Designing an antibody Fv against a VOC family protein

The target is a VOC family protein from Alphaproteobacteria: MGEGTHVAFRVENRAMVHAFHAAGLRAGGKDNGAPGLRPRYGASYYAAFILDPDGINVEAVCYAMEEPSASVDGDAP

The starting Fv, with heavy (HC) and light (LC) chains each numbered sequentially: VH: QVQLVQSGAEVKKPGASVKVSCKAFGYTFTDHYMHWVRQAPGQGLEWVGWIFTGSGYPKYAQKFQGRVTMTRDTSISTAYMELSRLRSDDTAVYYCARYDVDEYGTYLGVWGQGTMVTVSS VL: DIQMTQSPSSVSASVGDRVTIACRASQDIYGDLNWYQQRPGKAPQLLIYAASHLHSGVPSRFSGSGSGTDFTLTINSLQPEDFATYYCQQTYGSSDTFGGGTKLEIK

Folding the sequences together gives this model.
């Protein structure tokens, strides 16, 4: 029904990507990609994926290079 | 004060199952993922999996798929890890650890004291 | 899976020394690396996350550096309480993996 359908939302930071994933699980969705970098799509591409109960692949993504100074490179591009 | 308190040591025979509990204090239990990590005697740390306690949705390391079950009881803020068909190389200390997230990264910020599980014939 | 290799497996040092411990990932993990300290008989405790960010309450003599595949934990002016095993952890992949550990022995 919703199989193969993908919806993506840009969010402001990594914390929001994590909040999206937790909210998706709380709402009855399934993990389809835990929060993390996806450098294949871009150096700073940070995303999570939830398969909703209707089978839609829902994604939250941020480009989290606005993090603190270069000496704190937890999510390096 | 945030704290994780685990059940006591267990001694099991090969082929049995063990269920370890992890009771959470001092935070909203259902807002966090709980990770399970084990450590065989004299060895390093090995990730077993996580459970999102808000829904009960689990994710297991491939090595444990089919033998591990993670659950929780939100009424008593307690997470559980059950490992079945035990063998001697499952002898380890089993830790629960709370997954934390901030603007810099993710980490296991709060650890239980560990539960020794000994599997011997 | 991402393999994490720590070196050395053990190190002996004196109080006041500067010690470095290395962690290497089998693939680029960018900055998604944490360091934990485990004292004998105790649970691990977080020291550093996101390669270089000190966790709250961790003494400033601890520092982390690196990105990509090569990471270093440094302890400046080693103290007696730093006798412990240190583990790195990658958080880049969908399954977290730990290094094999480095045991720090105080002479």
């Amino acid at each position: 029904m919703g199989e193969g359908t993908h919806v993506a939302f840009r969010v402001e930071n990594r914390a929001m990507v994590h909040a999206f994933h937790a909210a998706g699980l709380r709402a009855g969705g399934k993990d389809n990609g835990a929060p993390g970098l996806r450098p294949r799509y871009g150096a700073s591409y940070y995303a999570a994926f939830i398969l909703d109960p209707d089978g839609i692949n829902v994604e939250a993504v941020c480009y989290a290079m606005e993090e603190p100074s270069a000496s704190v490179d937890g999510d390096a591009p | 004060q945030v704290q994780l308190v685990q059940s006591g040591a267990e001694v099991k025979k090969p082929g049995a199952s063990v269920k370890v509990s992890c009771k959470a204090f001092g935070y909203t239990f259902t807002d966090h993922y709980m990770h399970w990590v084990r450590q065989a005697p004299g060895q390093g740390l090995e990730w077993v999996g996580w459970i999102f306690t808000g829904s009960g949705y689990p994710k297991y390391a491939q090595k444990f798929q089919g033998r591990v079950t993670m659950t929780r009881d939100t009424s008593i803020s307690t997470a559980y890890m059950e490992l079945s068909r035990l063998r001697s190389d499952d002898t380890a200390v089993y830790y629960c650890a709370r997954y934390d997230v901030d603007e810099y990264g993710t980490y296991l910020g709060v650890w239980g004291q560990g539960t020794m599980v000994t599997v011997s014939s | 899976d991402i393999q994490m290799t720590q070196s050395p497996s053990s190190v002996s040092a004196s109080v006041g020394d500067r010690v470095t411990i290395a962690c290497r990932a089998s693939q680029d993990i960018y900055g998604d690396l944490n360091w934990y300290q485990q004292r004998p008989g105790k649970a691990p405790q977080l020291l550093i996350y996101a390669a270089s960010h000190l966790h709250s309450g961790v003494p400033s003599r601890f520092s982390g550096s690196g990105s990509g595949t090569d990471f270093t934990l440094t302890i400046n002016s080693l103290q007696p309480e730093d006798f412990a095993t240190y583990y790195c952890q990658q958080t880049y992949g969908s399954s977290d993996t730990f290094g094999g550990g480095t045991k720090l022995e105080i002479k």

All structures and binding effects here are computed, with a model scoring each interface, and none is measured.

1. HC Phe52 rests against the target's Ala22, Leu25 and Arg26, so what happens with the swap HC F52V? Predicted affinity decreases sharply, and the starting design remains the template, the design on which the next step builds. The variant has no reliable modelled placement. Probably the short, branched valine cannot cover the stretch of helix that the ring spans.

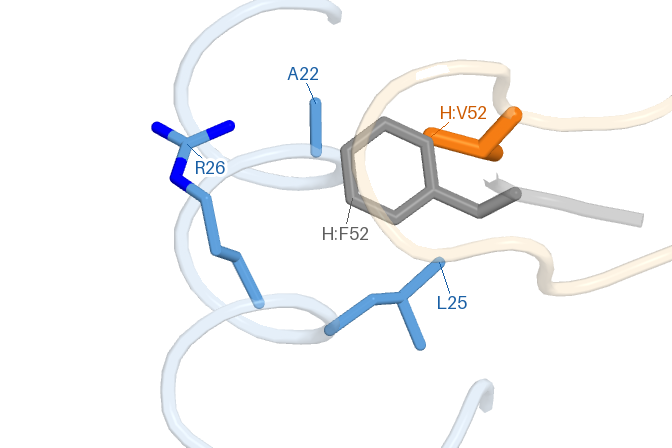
HC F52V, with the old side chain in gray, the new one in orange, and target Ala22, Leu25 and Arg26 in blue. Only one of the repeated predictions is pictured each time, with dashes for its possible hydrogen bonds; only those that persist from model to model count as bonds in the text.

2. What about HC E103D, which shortens an acid that only grazes target Arg14? Predicted binding is essentially unchanged, and the swap is not kept. The Fv shifts, and Asp103 brushes target Asn13 and Ala15. Neither acid seems engaged enough for its length to matter.

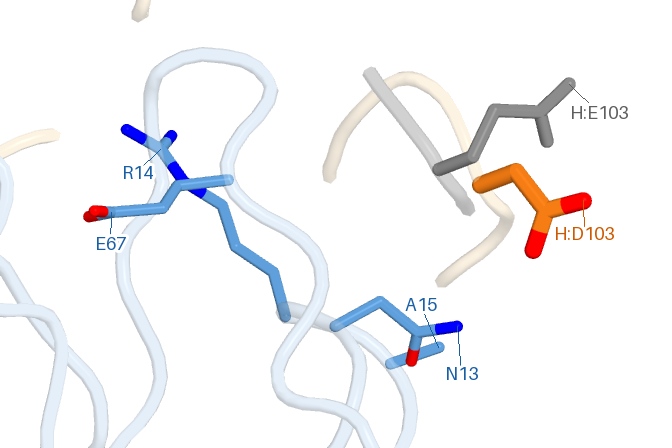
HC E103D with target Asn13, Arg14, Ala15 and Glu67.

3. HC Gly54 lies just within reach of target Arg26; what does adding a side chain through HC G54L do? It is expected to reduce affinity greatly, so the template stands. No dependable complex emerges. Leucine may crowd the arginine, or the loop may need a backbone shape that glycine adopts more easily.

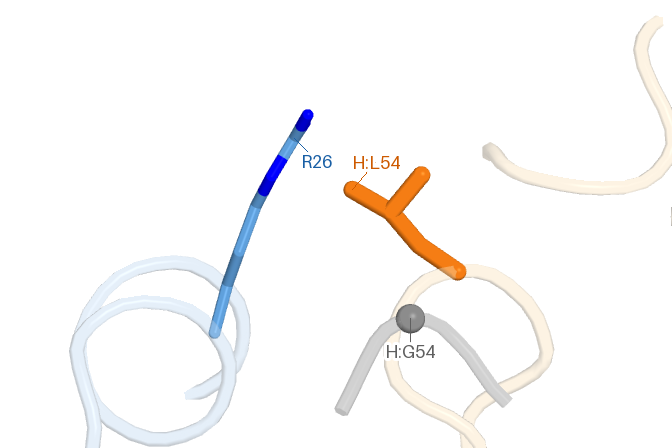
HC G54L with target Arg26.

4. LC Gly31 has no consistent contact with the target, so how does LC G31N fare? It is about level with the template by the score and is set aside. In a shifted pose, Asn31 skims target Arg14, Glu66 and Pro68, apparently too lightly for its amide to contribute.

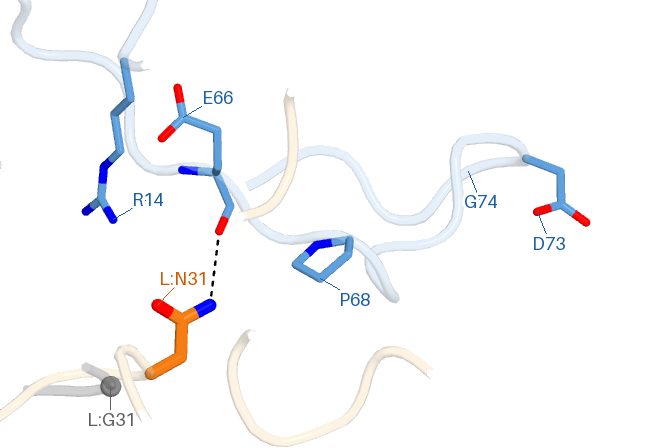
LC G31N with target Arg14, Glu66, Pro68, Asp73 and Gly74.

5. HC Ser55 hydrogen-bonds to the backbone of target Leu25, and HC Tyr99 leans on target His18. What follows from HC S55A + Y99E? Predicted binding is reduced, and neither swap is kept. The new contacts are uncertain. Alanine lacks the hydroxyl and glutamate lacks the ring, so either loss could be responsible.

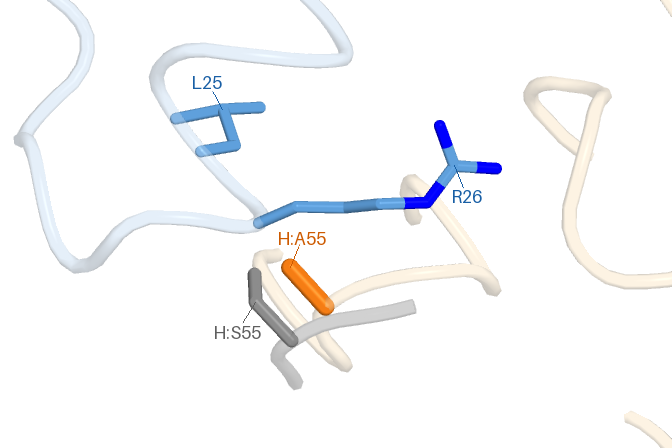
HC S55A with target Leu25 and Arg26.

6. How does HC F52I + E103D do, replacing the ring over target Ala22, Leu25 and Arg26 along with the acid near target Arg14? It is far inferior by the score and is dropped. The model cannot place it with confidence. Since E103D alone made little difference, suspicion falls on isoleucine, which is hydrophobic but has no flat face.

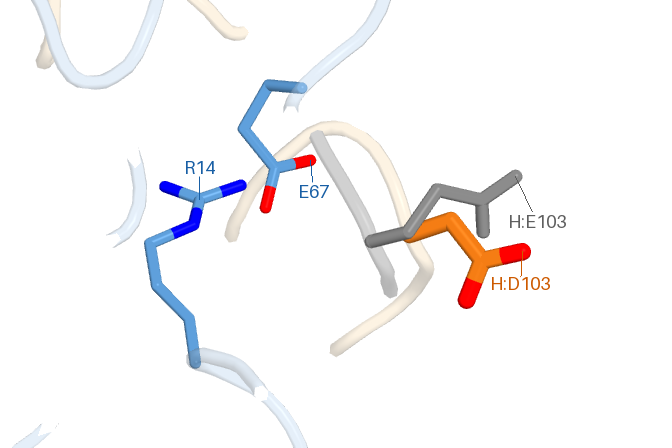
HC E103D, overlaid on the template's pose, with target Arg14 and Glu67.

7. HC Tyr57 lies against target Leu25, Lys30 and Asp31 and hydrogen-bonds to that aspartate's backbone, while LC Asp32 grazes target Leu37. What would you expect of HC Y57P + LC D32E? Predicted affinity decreases steeply, leaving the template as it is. No trustworthy pose is available. Proline is a plausible cause, because it removes the ring and hydroxyl and constrains the backbone, but this step does not separate the swaps.

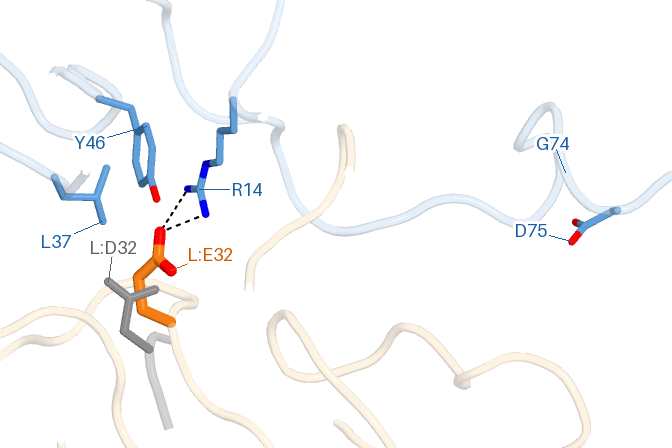
LC D32E with target Arg14, Leu37, Tyr46, Gly74 and Asp75.

8. What if HC F52M + G54H changes both the ring on target Ala22, Leu25 and Arg26 and the glycine beside that arginine? The pair is expected to reduce affinity greatly and is discarded. Its binding geometry is unresolved. Flexible methionine may be a poor substitute for a rigid ring, and histidine may be too bulky for the glycine's place.

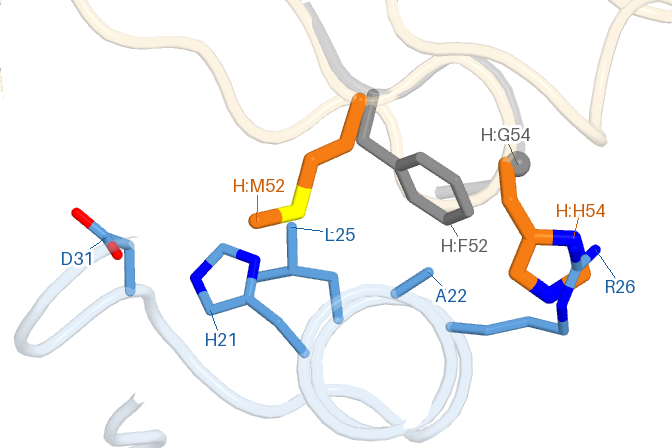
HC F52M + G54H, overlaid on the template's pose, with target His21, Ala22, Leu25, Arg26 and Asp31.

9. HC Val101 sits against target His18, whereas HC Gly105 makes no lasting target contact. What does enlarging both with HC V101I + G105W bring? Predicted binding is much reduced, and the template holds. There are no reliable contacts to explain this. Tryptophan is the more drastic change and could distort the loop, though isoleucine cannot be cleared.

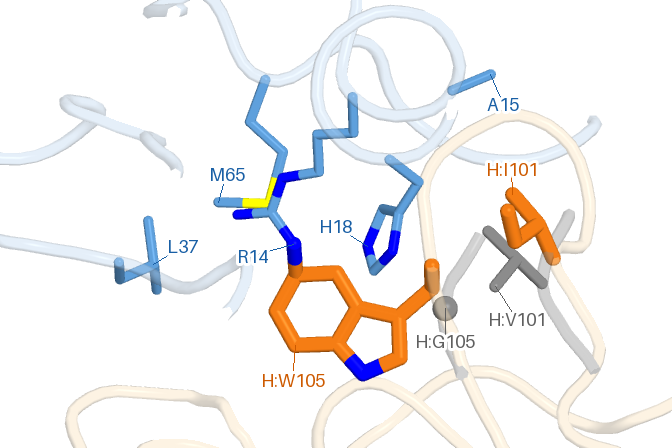
HC V101I + G105W with target Arg14, Ala15, His18, Leu37 and Met65.

10. HC Phe52 covers target Ala22, Leu25 and Arg26, and LC Ser52 has no regular partner on the target; where does HC F52M + LC S52F land? It is far inferior by the score and is not adopted. The model finds no convincing pose. Loss of the HC ring would fit the earlier steps, but the LC swap's share is unknown.

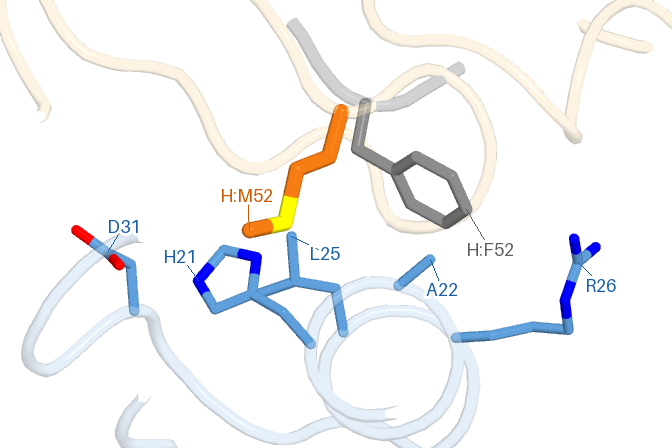
HC F52M, overlaid on the template's pose, with target His21, Ala22, Leu25, Arg26 and Asp31.

11. LC Tyr92 presses on target Leu37 and Pro39, so what comes of LC Y92L? Predicted affinity increases, and this variant becomes the template. Leu92 keeps only the Leu37 contact, the Fv shifts, and HC Val101 gains contact with target Ala15. A smaller nonpolar side chain may suit this target loop and let the whole Fv settle differently.

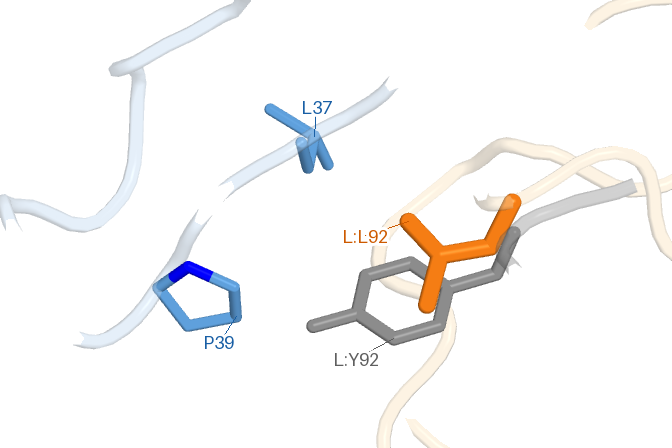
LC Y92L with target Leu37 and Pro39.

12. In this template LC Asp32 forms a salt bridge with target Arg14, and HC Gly54 still brushes target Arg26. What is the effect of HC G54L + LC D32E? Predicted binding is greatly reduced, so the pair is rejected. Its placement is uncertain. G54L was damaging alone and could account for the whole drop, which tells us little about D32E.

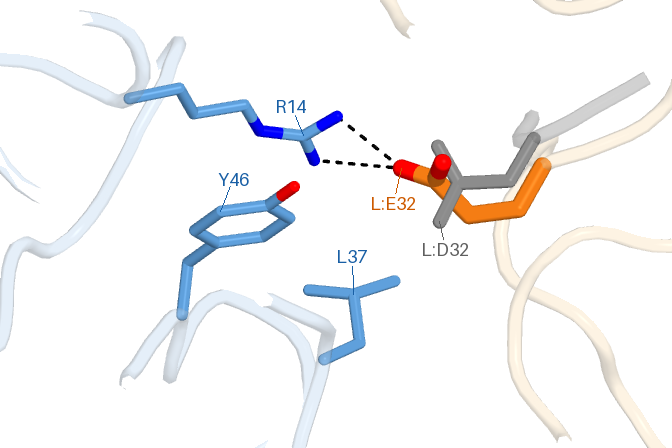
LC D32E with target Arg14, Leu37 and Tyr46.

13. And what does HC G54L do by itself on this template, at the glycine bordering target Arg26? Predicted affinity again decreases sharply, and glycine stays. Once more no pose is dependable. The same result with either residue at LC 92 suggests a local problem of space or backbone shape.

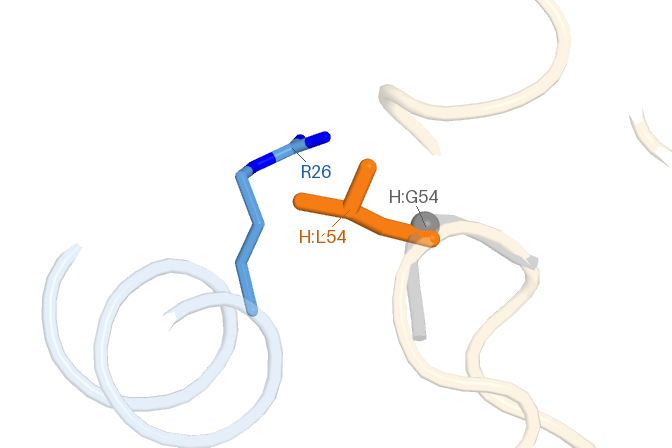
HC G54L, overlaid on the template's pose, with target Arg26.

14. How does HC Y99E fare alone, taking away the ring that leans on target His18? Predicted binding is about unchanged, and the template keeps tyrosine. Glu99 hardly reaches His18, while HC Glu103 gains contact with target Asn13. The ring thus appears dispensable, which points toward S55A in step 5, although the template was different then.

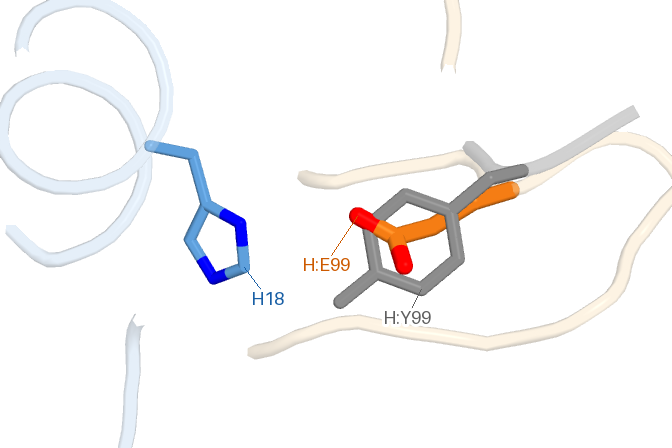
HC Y99E with target His18.

15. LC Asp32 pairs with target Arg14, and LC Ser94 lightly touches target Ala34. What results from LC D32E + S94E? The pair is expected to enhance affinity greatly and joins Y92L in the template. Glu32 keeps the salt bridge and also lies against target Leu37. Glu94 forms a salt bridge with target Arg38, contacts target Gly33 and hydrogen-bonds to the Ala34 backbone. These gains from glutamate's reach seem to outweigh the nearness of Glu94 to the like-charged target Asp31, and the loss of HC Val101's contact with target Ala15 and HC Thr106's with target His18. Neither swap has been tried alone, so the credit belongs to the pair.

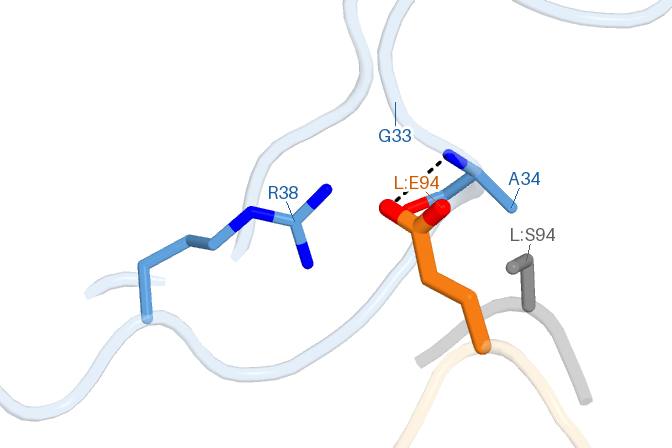
LC S94E with target Gly33, Ala34 and Arg38.

16. With HC Phe52 on target Ala22, Leu25 and Arg26, and HC Tyr99 on target His18, what does HC F52V + Y99L give? It is far inferior by the score and is not carried forward. Val52 reaches Ala22 and Leu25 but not Arg26, and Leu99 only grazes His18. HC Asp31 loses its salt bridge to target Arg26, and HC Tyr33 and Trp50 lose target Leu25. New contacts, HC Ser55 with target Arg26 and HC Val101 with target Arg14, evidently do not compensate. Given step 1, F52V is the likelier cause, perhaps because the ring also holds its neighbours against the helix.

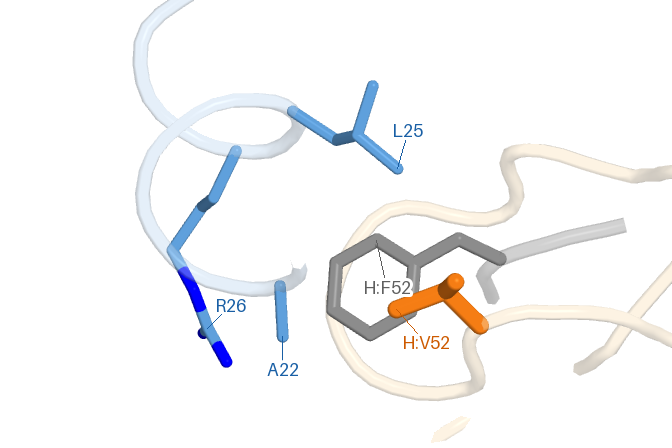
HC F52V with target Ala22, Leu25 and Arg26.

The best design overall carries LC D32E + Y92L + S94E, and its predicted binding is greatly improved over the start, with an interface modelled at moderate confidence: VH: QVQLVQSGAEVKKPGASVKVSCKAFGYTFTDHYMHWVRQAPGQGLEWVGWIFTGSGYPKYAQKFQGRVTMTRDTSISTAYMELSRLRSDDTAVYYCARYDVDEYGTYLGVWGQGTMVTVSS VL: DIQMTQSPSSVSASVGDRVTIACRASQDIYGELNWYQQRPGKAPQLLIYAASHLHSGVPSRFSGSGSGTDFTLTINSLQPEDFATYYCQQTLGESDTFGGGTKLEIK

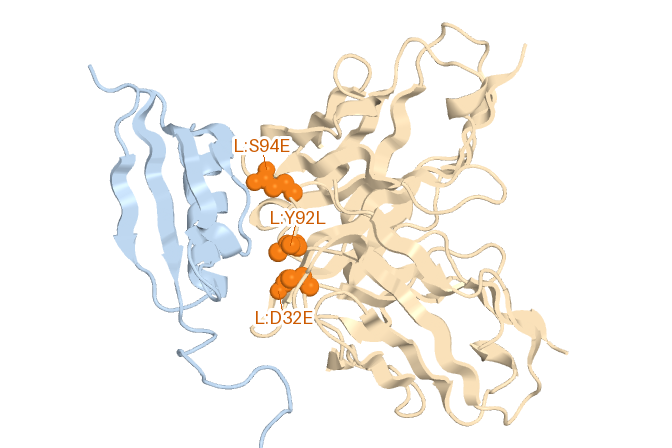
The final complex, with the target in pale blue, the Fv in pale orange, and side chains that differ from the start as orange spheres.

So what does this target want from a binder? The predictions favor an aromatic surface, made of HC Tyr33, Trp50, Phe52 and Tyr57, around target Leu25 and its neighbours. Salt bridges flank it, from HC Asp31 to target Arg26 and from HC Lys59 to target Asp31. On the light chain they favor leucine at 92 against target Leu37, and glutamates at 32 and 94 together, reaching target Arg14 and Arg38.

HC 99, HC 103 and LC 31 each tolerate the swap tried there alone, without predicted gain. The predictions argue against replacing HC Phe52 with a nonaromatic side chain or putting bulk at HC Gly54. Alanine at HC 55, proline at HC 57 and larger residues at HC 101 and 105 also deserve caution, though that evidence comes only from paired swaps.